# Design review: a nanobody against a Nitrospirota tetracyclin repressor-like protein

The target was a tetracyclin repressor-like C-terminal domain-containing protein from Nitrospirota.

Target sequence: MLEFGLSDPLRRGCMMTNTVMELAPHEKDIALKVSGRLQMAEEGFFQLLTRAKQEGELAKNKDPRALARVLVTMMQGTIVMIKAGTPADAVRQTAEAALSILE

Starting nanobody (the binder), numbered sequentially along the chain: DVQLVESGGGLVQPGGSLRLSCAASGRSLLLRNMGWFRQAPGKAREFVVAIDMFGLTKDAVSLEGRFTISRDNAKNTVYLQINSLRPEDTAVYYCASRKKASLFPEPFDGEYAYWGQGTLVTVSS

A model of the two together, with the target as the first chain:
């Protein structure tokens, strides 16, 4: 019987469940907004790379869609590294390496 | 090699505005990081603004947002819009292109391999 008092607050997982349920919709909404912005960036890179291929600035064997997706991924990763305090020289080196896939 | 030719310089009055152009030939600017630099008489060349291939820009903080870079890939041309001109903006303005691509606008002149001849902007005192 005395053990019931401690388990009752823990079994009110309703509060934790309610907290998770309230966070889950907000996290899902944020994820959708981020996904939409990333898709817009991918389309922009895709159009740019498609034109670069037409103009001979990108080799004919390159896939503009695949490269656009890689660039979006690398851009987001670079932003994370900046926020983590990565030195400017390392960020620049990473950015140059990321764009070497266009060569 | 890419050849860069600046134009649009001239004599302007304080508070005025001016648009400089940088036309490229030999290579497309489509994948190029571009920058504007300037050199006043007797001074070191200094960074003004830069733009990457995606349109992200960085400007010199000391210039207080008065300088805007843009690109027109269809015309293979980069522009510099200069607003609220001051006598201390008198300089030769240079367009520059990086050899290597980058995800970010580059503010350091040592990272630029190709340079135009420059166009003189004179702001009357």
């Amino acid at each position: 019987m005395l053990e019931f008092g401690l388990s009752d607050p823990l079994r009110r997982g309703c509060m934790m469940t309610n907290t998770v349920m309230e966070l889950a919709p907000h996290e899902k909404d944020i994820a959708l907004k981020v996904s939409g912005r990333l898709q817009m960036a991918e389309e922009g890179f895709f159009q740019l790379l498609t034109r670069a291929k037409q103009e001979g600035e990108l080799a004919k064997n390159k896939d503009p869609r695949a490269l656009a997706r890689v660039l979006v991924t690398m851009m987001q990763g670079t932003i994370v590294m900046i926020k983590a305090g990565t030195p400017a020289d390392a960020v620049r080196q990473t950015a140059e390496a990321a764009l070497s896939i266009l060569e | 090699d890419v050849q860069l030719v600046e134009s649009g310089g001239g004599l302007v009055q304080p508070g005025g505005s001016l648009r400089l152009s940088c036309a490229a030939s030999g290579r497309s600017l489509l994948l190029r990081n571009m920058g504007w630099f300037r050199q006043a008489p007797g001074k070191a060349r200094e960074f003004v603004v830069a733009i990457d291939m995606f349109g992200l820009t960085k400007d010199a903080v000391s210039l207080e947002g008065r300088f805007t870079i843009s690109r027109d890939n269809a015309k293979n041309t980069v522009y510099l819009q200069i607003n609220s001109l001051r006598p201390e903006d008198t300089a030769v303005y240079y367009c520059a292109s990086r050899k290597k691509a980058s995800l970010f606008p580059e503010p350091f002149d040592g990272e630029y391999a190709y340079w135009g001849q420059g166009t003189l902007v004179t702001v009357s005192s």

All structures and binding effects described here were computed with a model, not measured.

## 1. p.Ala101Ile and p.Ser102Ile

On a quick computational pass, this pair of CDR3 mutations seemed binding-neutral. Binder Ala101 had rested against target Leu99, and isoleucine extended that contact to Leu102 and Glu103, with a backbone hydrogen bond to the latter. Binder Ile102 lay against target Glu96, a charged partner ill suited to a hydrocarbon side chain. The added contacts brought no net gain, and the starting design stayed.

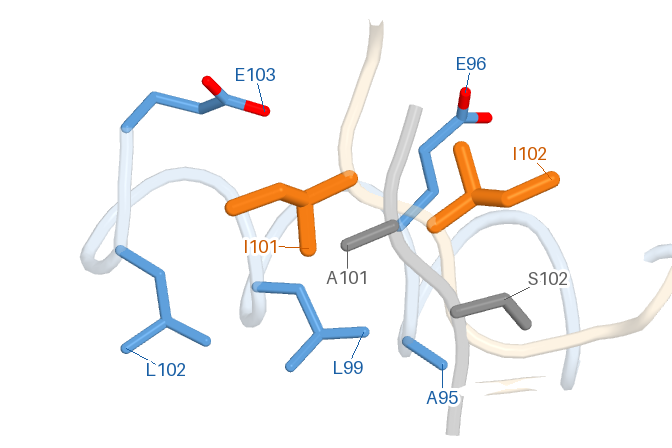
Close-up of p.Ala101Ile and p.Ser102Ile with target Glu96, Leu99, Leu102 and Glu103, showing old side chains in gray, new ones in orange and target residues in blue. Each close-up shows one of several predicted models, with close polar atoms joined by dashes; the discussion ignores those that don't recur across predictions.

## 2. p.Leu30Phe and p.Leu103Phe

Incorporating these mutations was predicted to reduce affinity. Binder Leu30, in CDR1, had fitted against target Leu48, Arg51 and Ala52, while binder Leu103, in CDR3, met target Met75, Ala95 and Leu99. The variant could not be placed reliably on the target. Either ring may have been too bulky, and neither was kept.

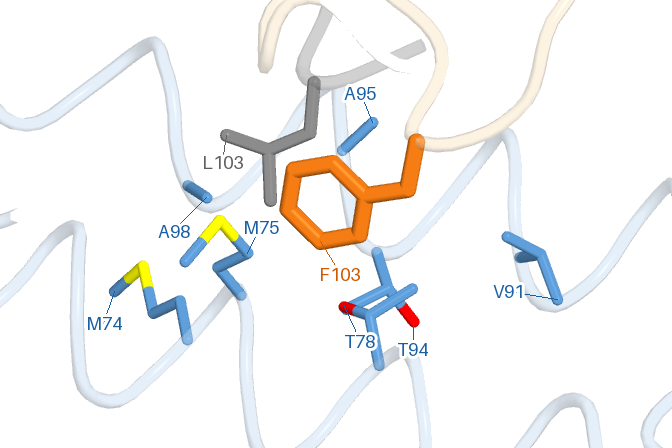
Close-up of p.Leu103Phe with target Met74, Met75, Thr78 and Ala95.

## 3. p.Arg98Gln

Against the best design so far, p.Arg98Gln was computed to bind more weakly. Binder Arg98, in CDR3, had formed a salt bridge with target Glu96, whereas neutral glutamine made no lasting contact. As this was the only mutation, the loss suggested that a positive charge opposite Glu96 mattered. Arginine stayed.

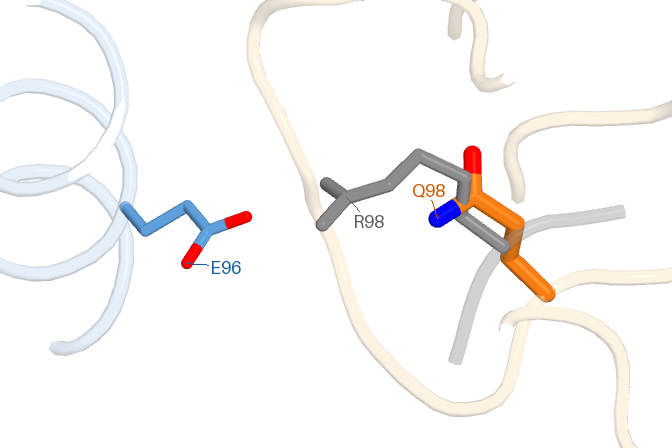
Close-up of p.Arg98Gln with target Glu96.

## 4. p.Ser28Phe and p.Glu106Asp

In the computational screen, this pair was predicted to weaken binding. Binder Ser28, in CDR1, had hydrogen-bonded to target Glu55, and binder Glu106, in CDR3, had formed a salt bridge with target Arg92. Phenylalanine lacks the hydroxyl and aspartate has less reach, but with no dependable model of the complex, the cause remained open. Both were dropped.

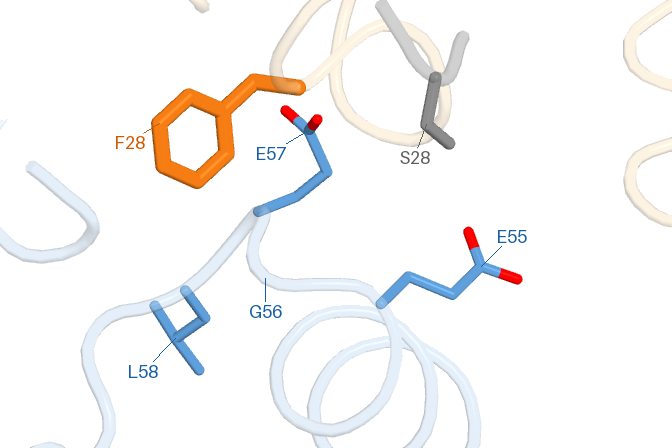
Close-up of p.Ser28Phe with target Glu55 and Glu57, with the variant laid onto the earlier design's pose.

## 5. p.Leu30Tyr and p.Phe54Leu

Versus the best design so far, this variant was predicted to be about an equally good binder. Binder Tyr30 kept leucine's partners and also reached target Glu55. In CDR2, binder Phe54 had lain against target Phe45, Leu48, Leu71 and Met75, while the smaller leucine met Phe45 and Leu10. The hydrogen bond from binder Ser28 to target Glu55 disappeared, and binder Arg32 gained a salt bridge with target Glu57. The changes may have offset one another, and the pair was not kept.

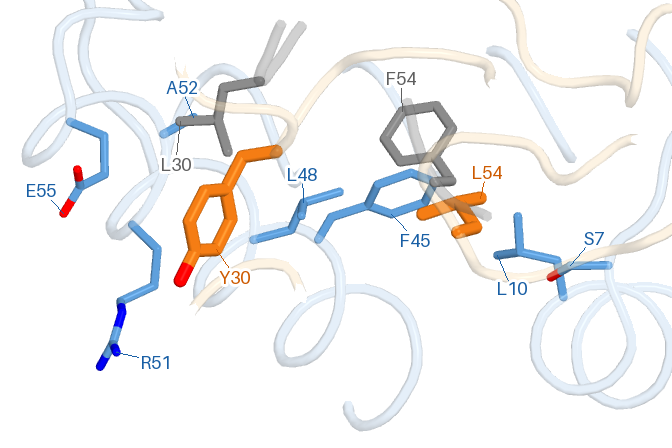
Close-up of p.Leu30Tyr and p.Phe54Leu with target Leu10, Phe45, Leu48, Arg51 and Glu55.

## 6. p.Ala101Ile

Carrying p.Ala101Ile alone, the modelled complex appeared more stable than that of the best design so far. Binder Ile101 again spanned target Leu99, Leu102 and Glu103, with a backbone hydrogen bond to Glu103, probably covering hydrophobic surface that alanine had left exposed. Target Glu57 lost its salt bridge with binder Arg27 but gained hydrogen bonds to binder Ser28 and the backbone of Leu30.

This variant became the best design so far. The comparison with trial 1 implied that p.Ser102Ile had cancelled the benefit there.

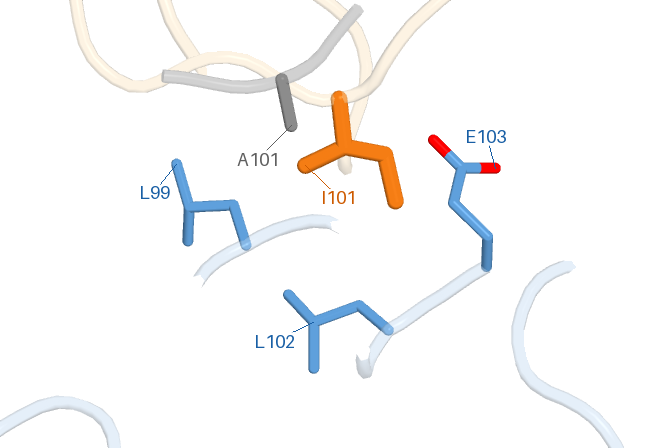
Close-up of p.Ala101Ile with target Leu99, Leu102 and Glu103.

## 7. p.Leu30His and p.Phe54Gln

A quick pass through the model suggested little effect on binding. Binder His30 gave up leucine's contact with target Ala52 but hydrogen-bonded to target Glu55. Binder Gln54 stayed against target Phe45 and lost Leu71. Both positions apparently tolerated polar side chains, at least together, but the pair was not adopted.

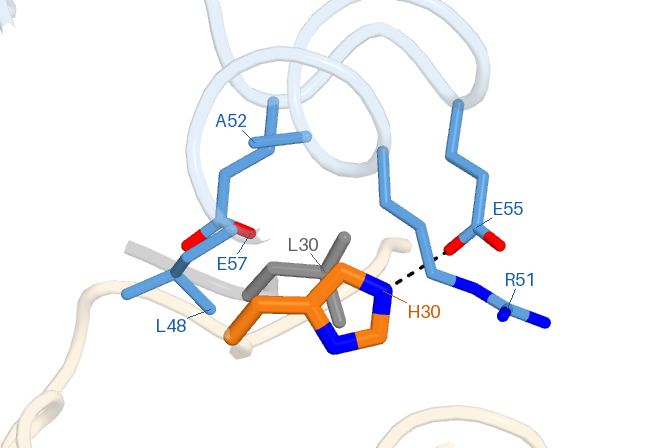
Close-up of p.Leu30His with target Arg51, Ala52, Glu55 and Glu57.

## 8. p.Leu30Tyr and p.Leu31Arg

Incorporating these CDR1 mutations was predicted to reduce affinity sharply, and no trustworthy binding mode emerged. Binder Leu31 had nestled against target Leu48, Leu49, Ala52 and Glu57, a largely nonpolar site where burying a charge would be costly. Since Tyr30 had been tolerated in trial 5, arginine was the likelier cause, though it was not tested alone. Both were discarded.

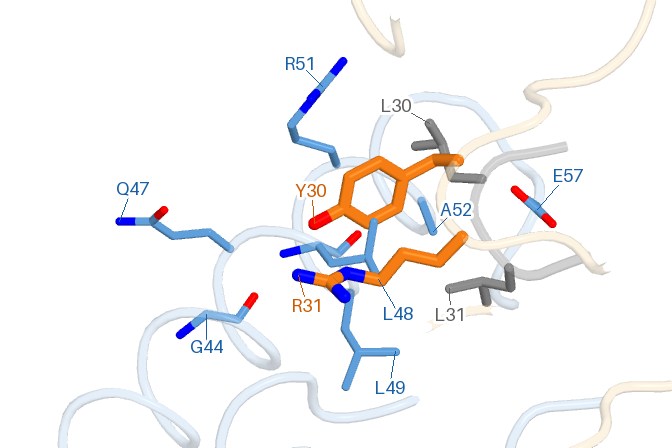
Close-up of p.Leu30Tyr and p.Leu31Arg with target Leu48, Leu49, Arg51 and Ala52, with the variant laid onto the earlier design's pose.

## 9. p.Lys99Ile and p.Leu103Phe

Compared with the best design so far, this CDR3 pair came out weaker in the prediction. Binder Lys99 had only grazed target Glu103, and isoleucine held no contact. Binder Phe103 reached target Met74, Met75 and Leu99 in addition to leucine's partner, Ala95. However, binder Ser28 and Leu30 lost their hydrogen bonds to target Glu57. The ring may have shifted the nanobody, or losing a positive charge near an acidic surface may have hurt. Neither mutation was kept.

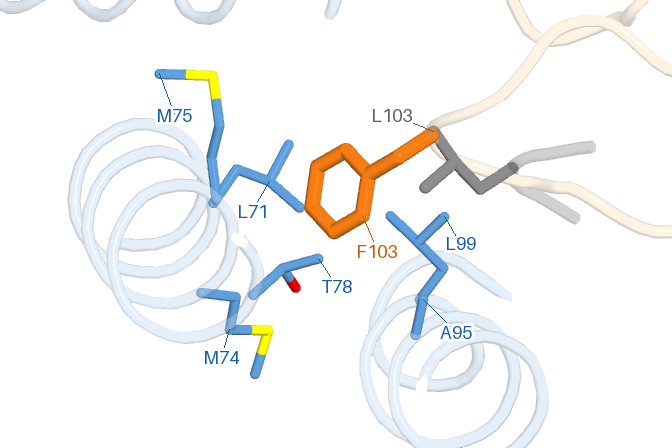
Close-up of p.Leu103Phe with target Met74, Met75, Ala95 and Leu99.

## 10. p.Arg32Gly and p.Leu103Arg

The screen predicted that these mutations would weaken binding greatly, and it left the nanobody's position uncertain. Binder Arg32, in CDR1, had formed salt bridges with target Glu57 and Glu103, which glycine cannot do. Binder Arg103 put a charge where leucine had met the nonpolar target Ala95. Either could have caused the loss, and both were rejected.

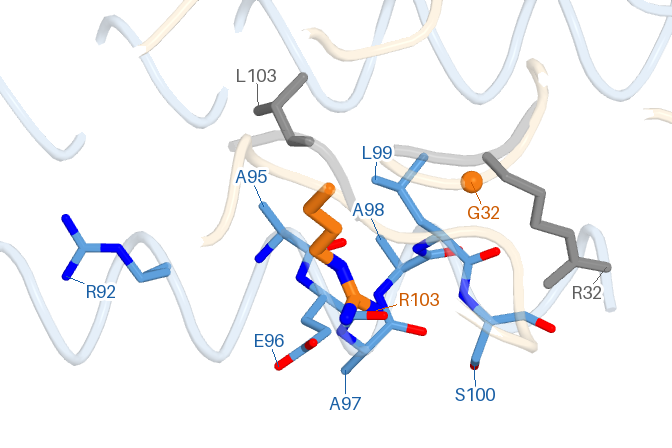
Close-up of p.Arg32Gly and p.Leu103Arg with target Arg92, Ala95, Glu96 and Leu99, with the variant laid onto the earlier design's pose.

## 11. p.Arg98Thr and p.Ile101Phe

Versus the best design so far, this variant was probably the weaker binder, according to the model. Binder Thr98 lost the salt bridge with target Glu96, echoing trial 3. Binder Phe101 still touched target Leu102 and Glu103 but lost Leu99 and the backbone hydrogen bond, and binder Arg32 no longer paired with target Glu103. The flat ring may have fitted less well than isoleucine, though the missing arginine could have explained the result alone. Neither was retained.

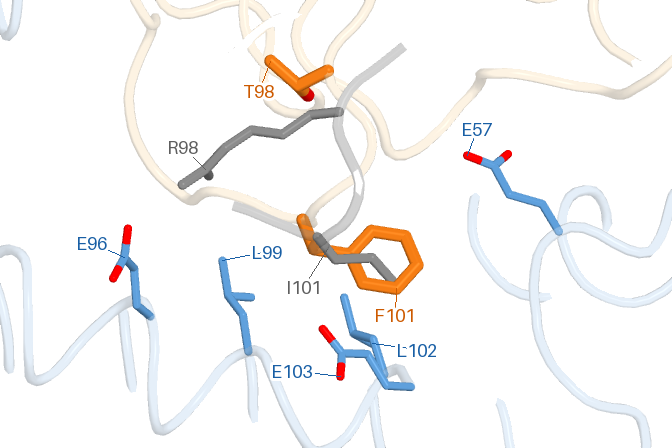
Close-up of p.Arg98Thr and p.Ile101Phe with target Glu96, Leu99, Leu102 and Glu103.

## 12. p.Leu30Ile

With p.Leu30Ile, the modelled complex appeared about as stable as that of the best design so far. Binder Ile30 added target Leu48 to leucine's contacts with Arg51 and Ala52. Meanwhile, binder Leu31 lost target Leu49, and hydrogen bonds to target Glu55 and Arg51 disappeared. The isomer seemed only to redistribute contacts, so leucine stayed.

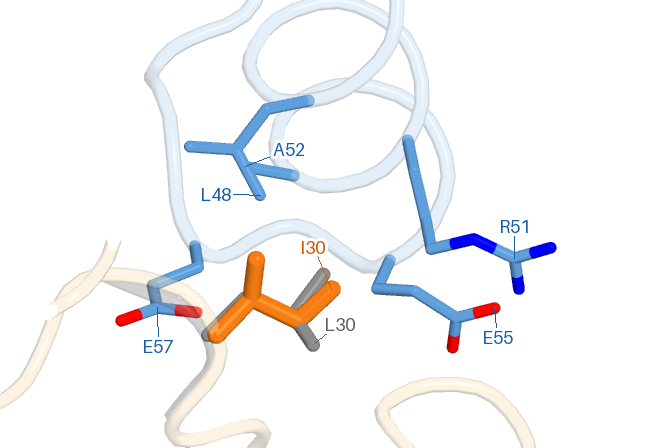
Close-up of p.Leu30Ile with target Leu48, Arg51, Ala52 and Glu57.

## 13. p.Leu31Glu and p.Leu103Phe

On a quick computational pass, this pair seemed to hurt binding badly and gave no convincing arrangement of the complex. Binder Glu31 would have brought a negative charge against target Leu48 and Leu49 and close to the acidic Glu57. With trial 8, this suggested that position 31 disfavored either charge, although binder Phe103 had also appeared in two weaker variants. Both were dropped.

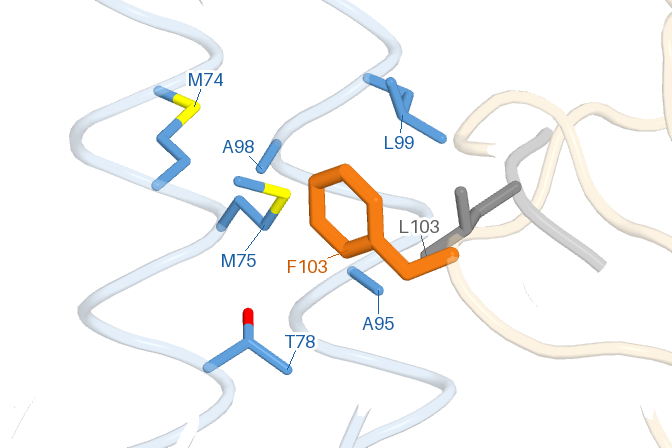
Close-up of p.Leu103Phe with target Met74, Met75, Ala95 and Leu99.

## 14. p.Leu30Ile and p.Phe54Leu

Incorporating these mutations together was predicted to boost affinity. Binder Ile30 added target Leu48 and Glu55 to leucine's contacts and kept the backbone hydrogen bond to Glu57. Binder Leu54 retained target Phe45 but lost Leu71.

Ile30 alone had been neutral, as had Leu54 with Tyr30, so the gain may have depended on the combination. The contacts did not fully explain it. This variant became the best design so far.

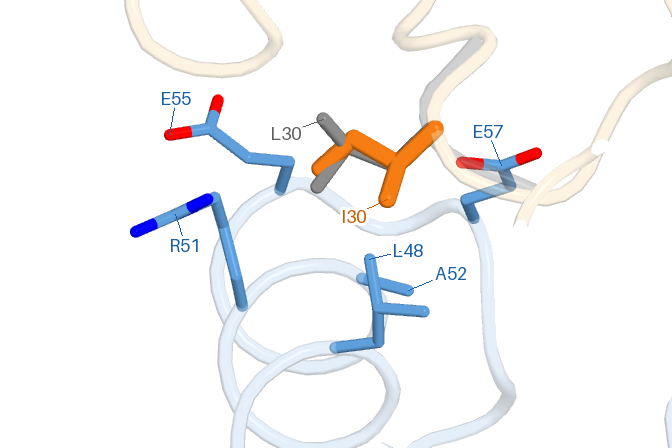
Close-up of p.Leu30Ile with target Leu48, Arg51, Ala52, Glu55 and Glu57.

## 15. p.Ile30His and p.Met53Val

Against the best design so far, this variant was computed to be far weaker, with no reliable placement on the target. Binder Ile30 and Met53, the latter in CDR2, had both touched target Leu48. Polar histidine and short valine may together have left that leucine poorly covered. His30 had been tolerated in trial 7, which cast suspicion on valine without isolating it. Neither was kept.

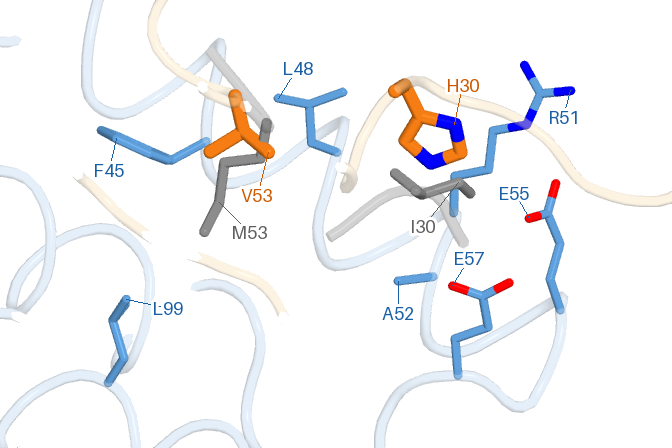
Close-up of p.Ile30His and p.Met53Val with target Phe45, Leu48, Arg51 and Ala52.

## 16. p.Leu29Val and p.Ile30Leu

In the screen, this CDR1 pair was predicted to leave binding essentially unchanged. Binder position 29 only brushed target Glu57 with either side chain. Restoring binder Leu30 gave up target Leu48 and Glu55, while binder Leu54 picked up target Met75. As in trial 12, leucine and isoleucine looked nearly interchangeable at position 30. The best design so far stood.

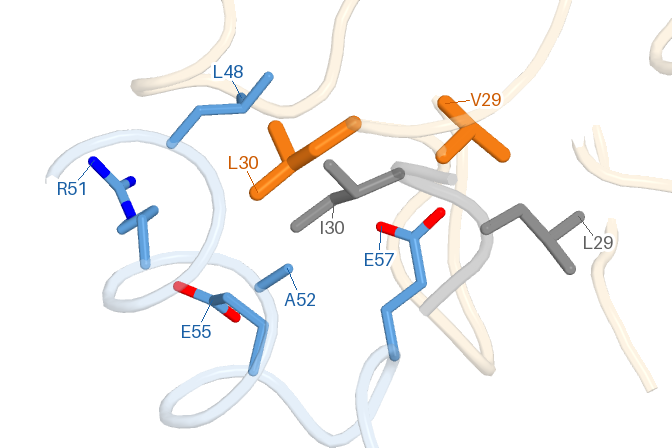
Close-up of p.Leu29Val and p.Ile30Leu with target Leu48, Arg51, Ala52 and Glu57.

## 17. p.Asp52Asn and p.Glu106Asp

Versus the best design so far, this variant was predicted to be the stronger binder. Binder position 52, in CDR2, made no persistent contact before or after. Binder Glu106 had by now lost its salt bridge, and Asp106 lay near target Glu96, a normally unfavorable pairing. Binder Phe104 regained target Ala95.

These contacts did little to explain the gain. Removing a negative charge at position 52 may have suited the acidic target surface, but neither mutation was tested alone. Both were carried forward.

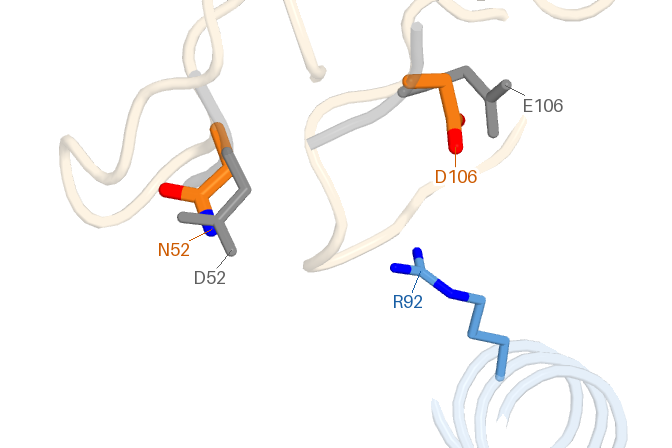
Close-up of p.Asp52Asn and p.Glu106Asp with target Arg92.

## 18. p.Ser28His and p.Met53Ile

Carrying these mutations, the modelled complex appeared less stable than that of the best design so far. Binder His28 hydrogen-bonded to target Glu55 in place of serine's bond to Glu57, and binder Ile53 touched target Leu48 as methionine had. Losing the Glu57 bond or adding a branched side chain at position 53 could have been responsible. Both were rejected.

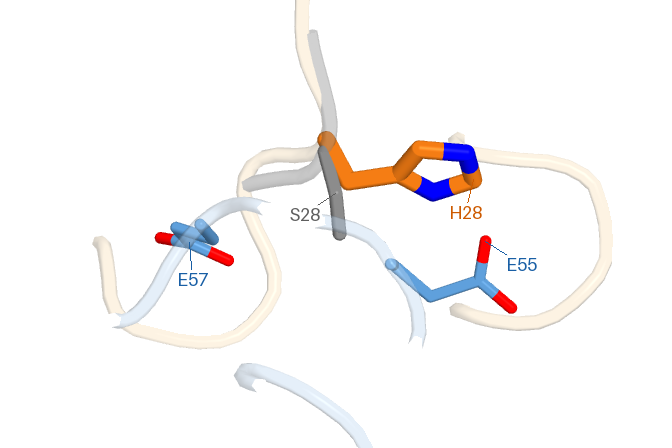
Close-up of p.Ser28His with target Glu55 and Glu57.

## The final design and what the target favors

The best design overall came from trial 17 and carried p.Leu30Ile, p.Asp52Asn, p.Phe54Leu, p.Ala101Ile and p.Glu106Asp. It was predicted to bind far better than the starting nanobody, although confidence in its modelled interface was only moderate.

Final sequence: DVQLVESGGGLVQPGGSLRLSCAASGRSLILRNMGWFRQAPGKAREFVVAINMLGLTKDAVSLEGRFTISRDNAKNTVYLQINSLRPEDTAVYYCASRKKISLFPDPFDGEYAYWGQGTLVTVSS

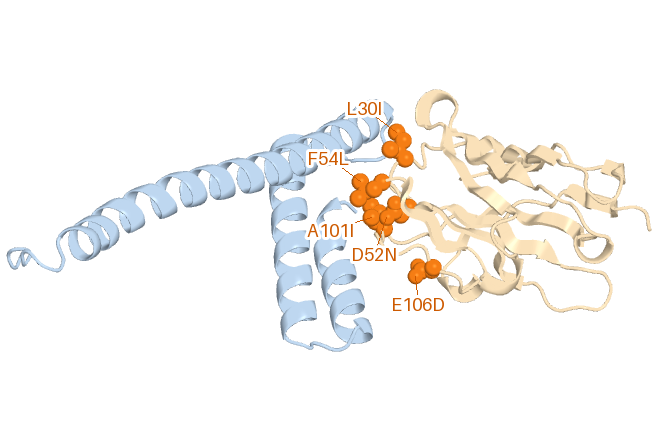
The whole final complex, with the target in pale blue, the binder in pale orange and side chains that differ from the start as orange spheres.

The predictions favored aliphatic side chains on two helical patches of the target. On the first, binder Ile30, Leu31, Met53 and Leu54 covered target Phe45, Leu48, Leu49 and Ala52, with positions 30 and 54 accepting the most variety. On the second, binder Ile101, Leu103 and Phe104, the one aromatic, covered target Ala95, Leu99 and Leu102. Isoleucine at position 101 was the only mutation shown to improve predicted binding on its own.

Around these patches, the predictions favored positive or hydrogen-bonding partners for the target's glutamates: binder Arg98 for Glu96, Arg32 for Glu57 and Glu103, and a small Ser28 for Glu57. They argued most directly against replacing Arg98 with a neutral residue, and against Ile102 beside Ile101. On the weaker evidence of paired mutations, they also disfavored a charge at binder position 31, phenylalanine or arginine at 103, bulky rings at 28, and valine or isoleucine at 53.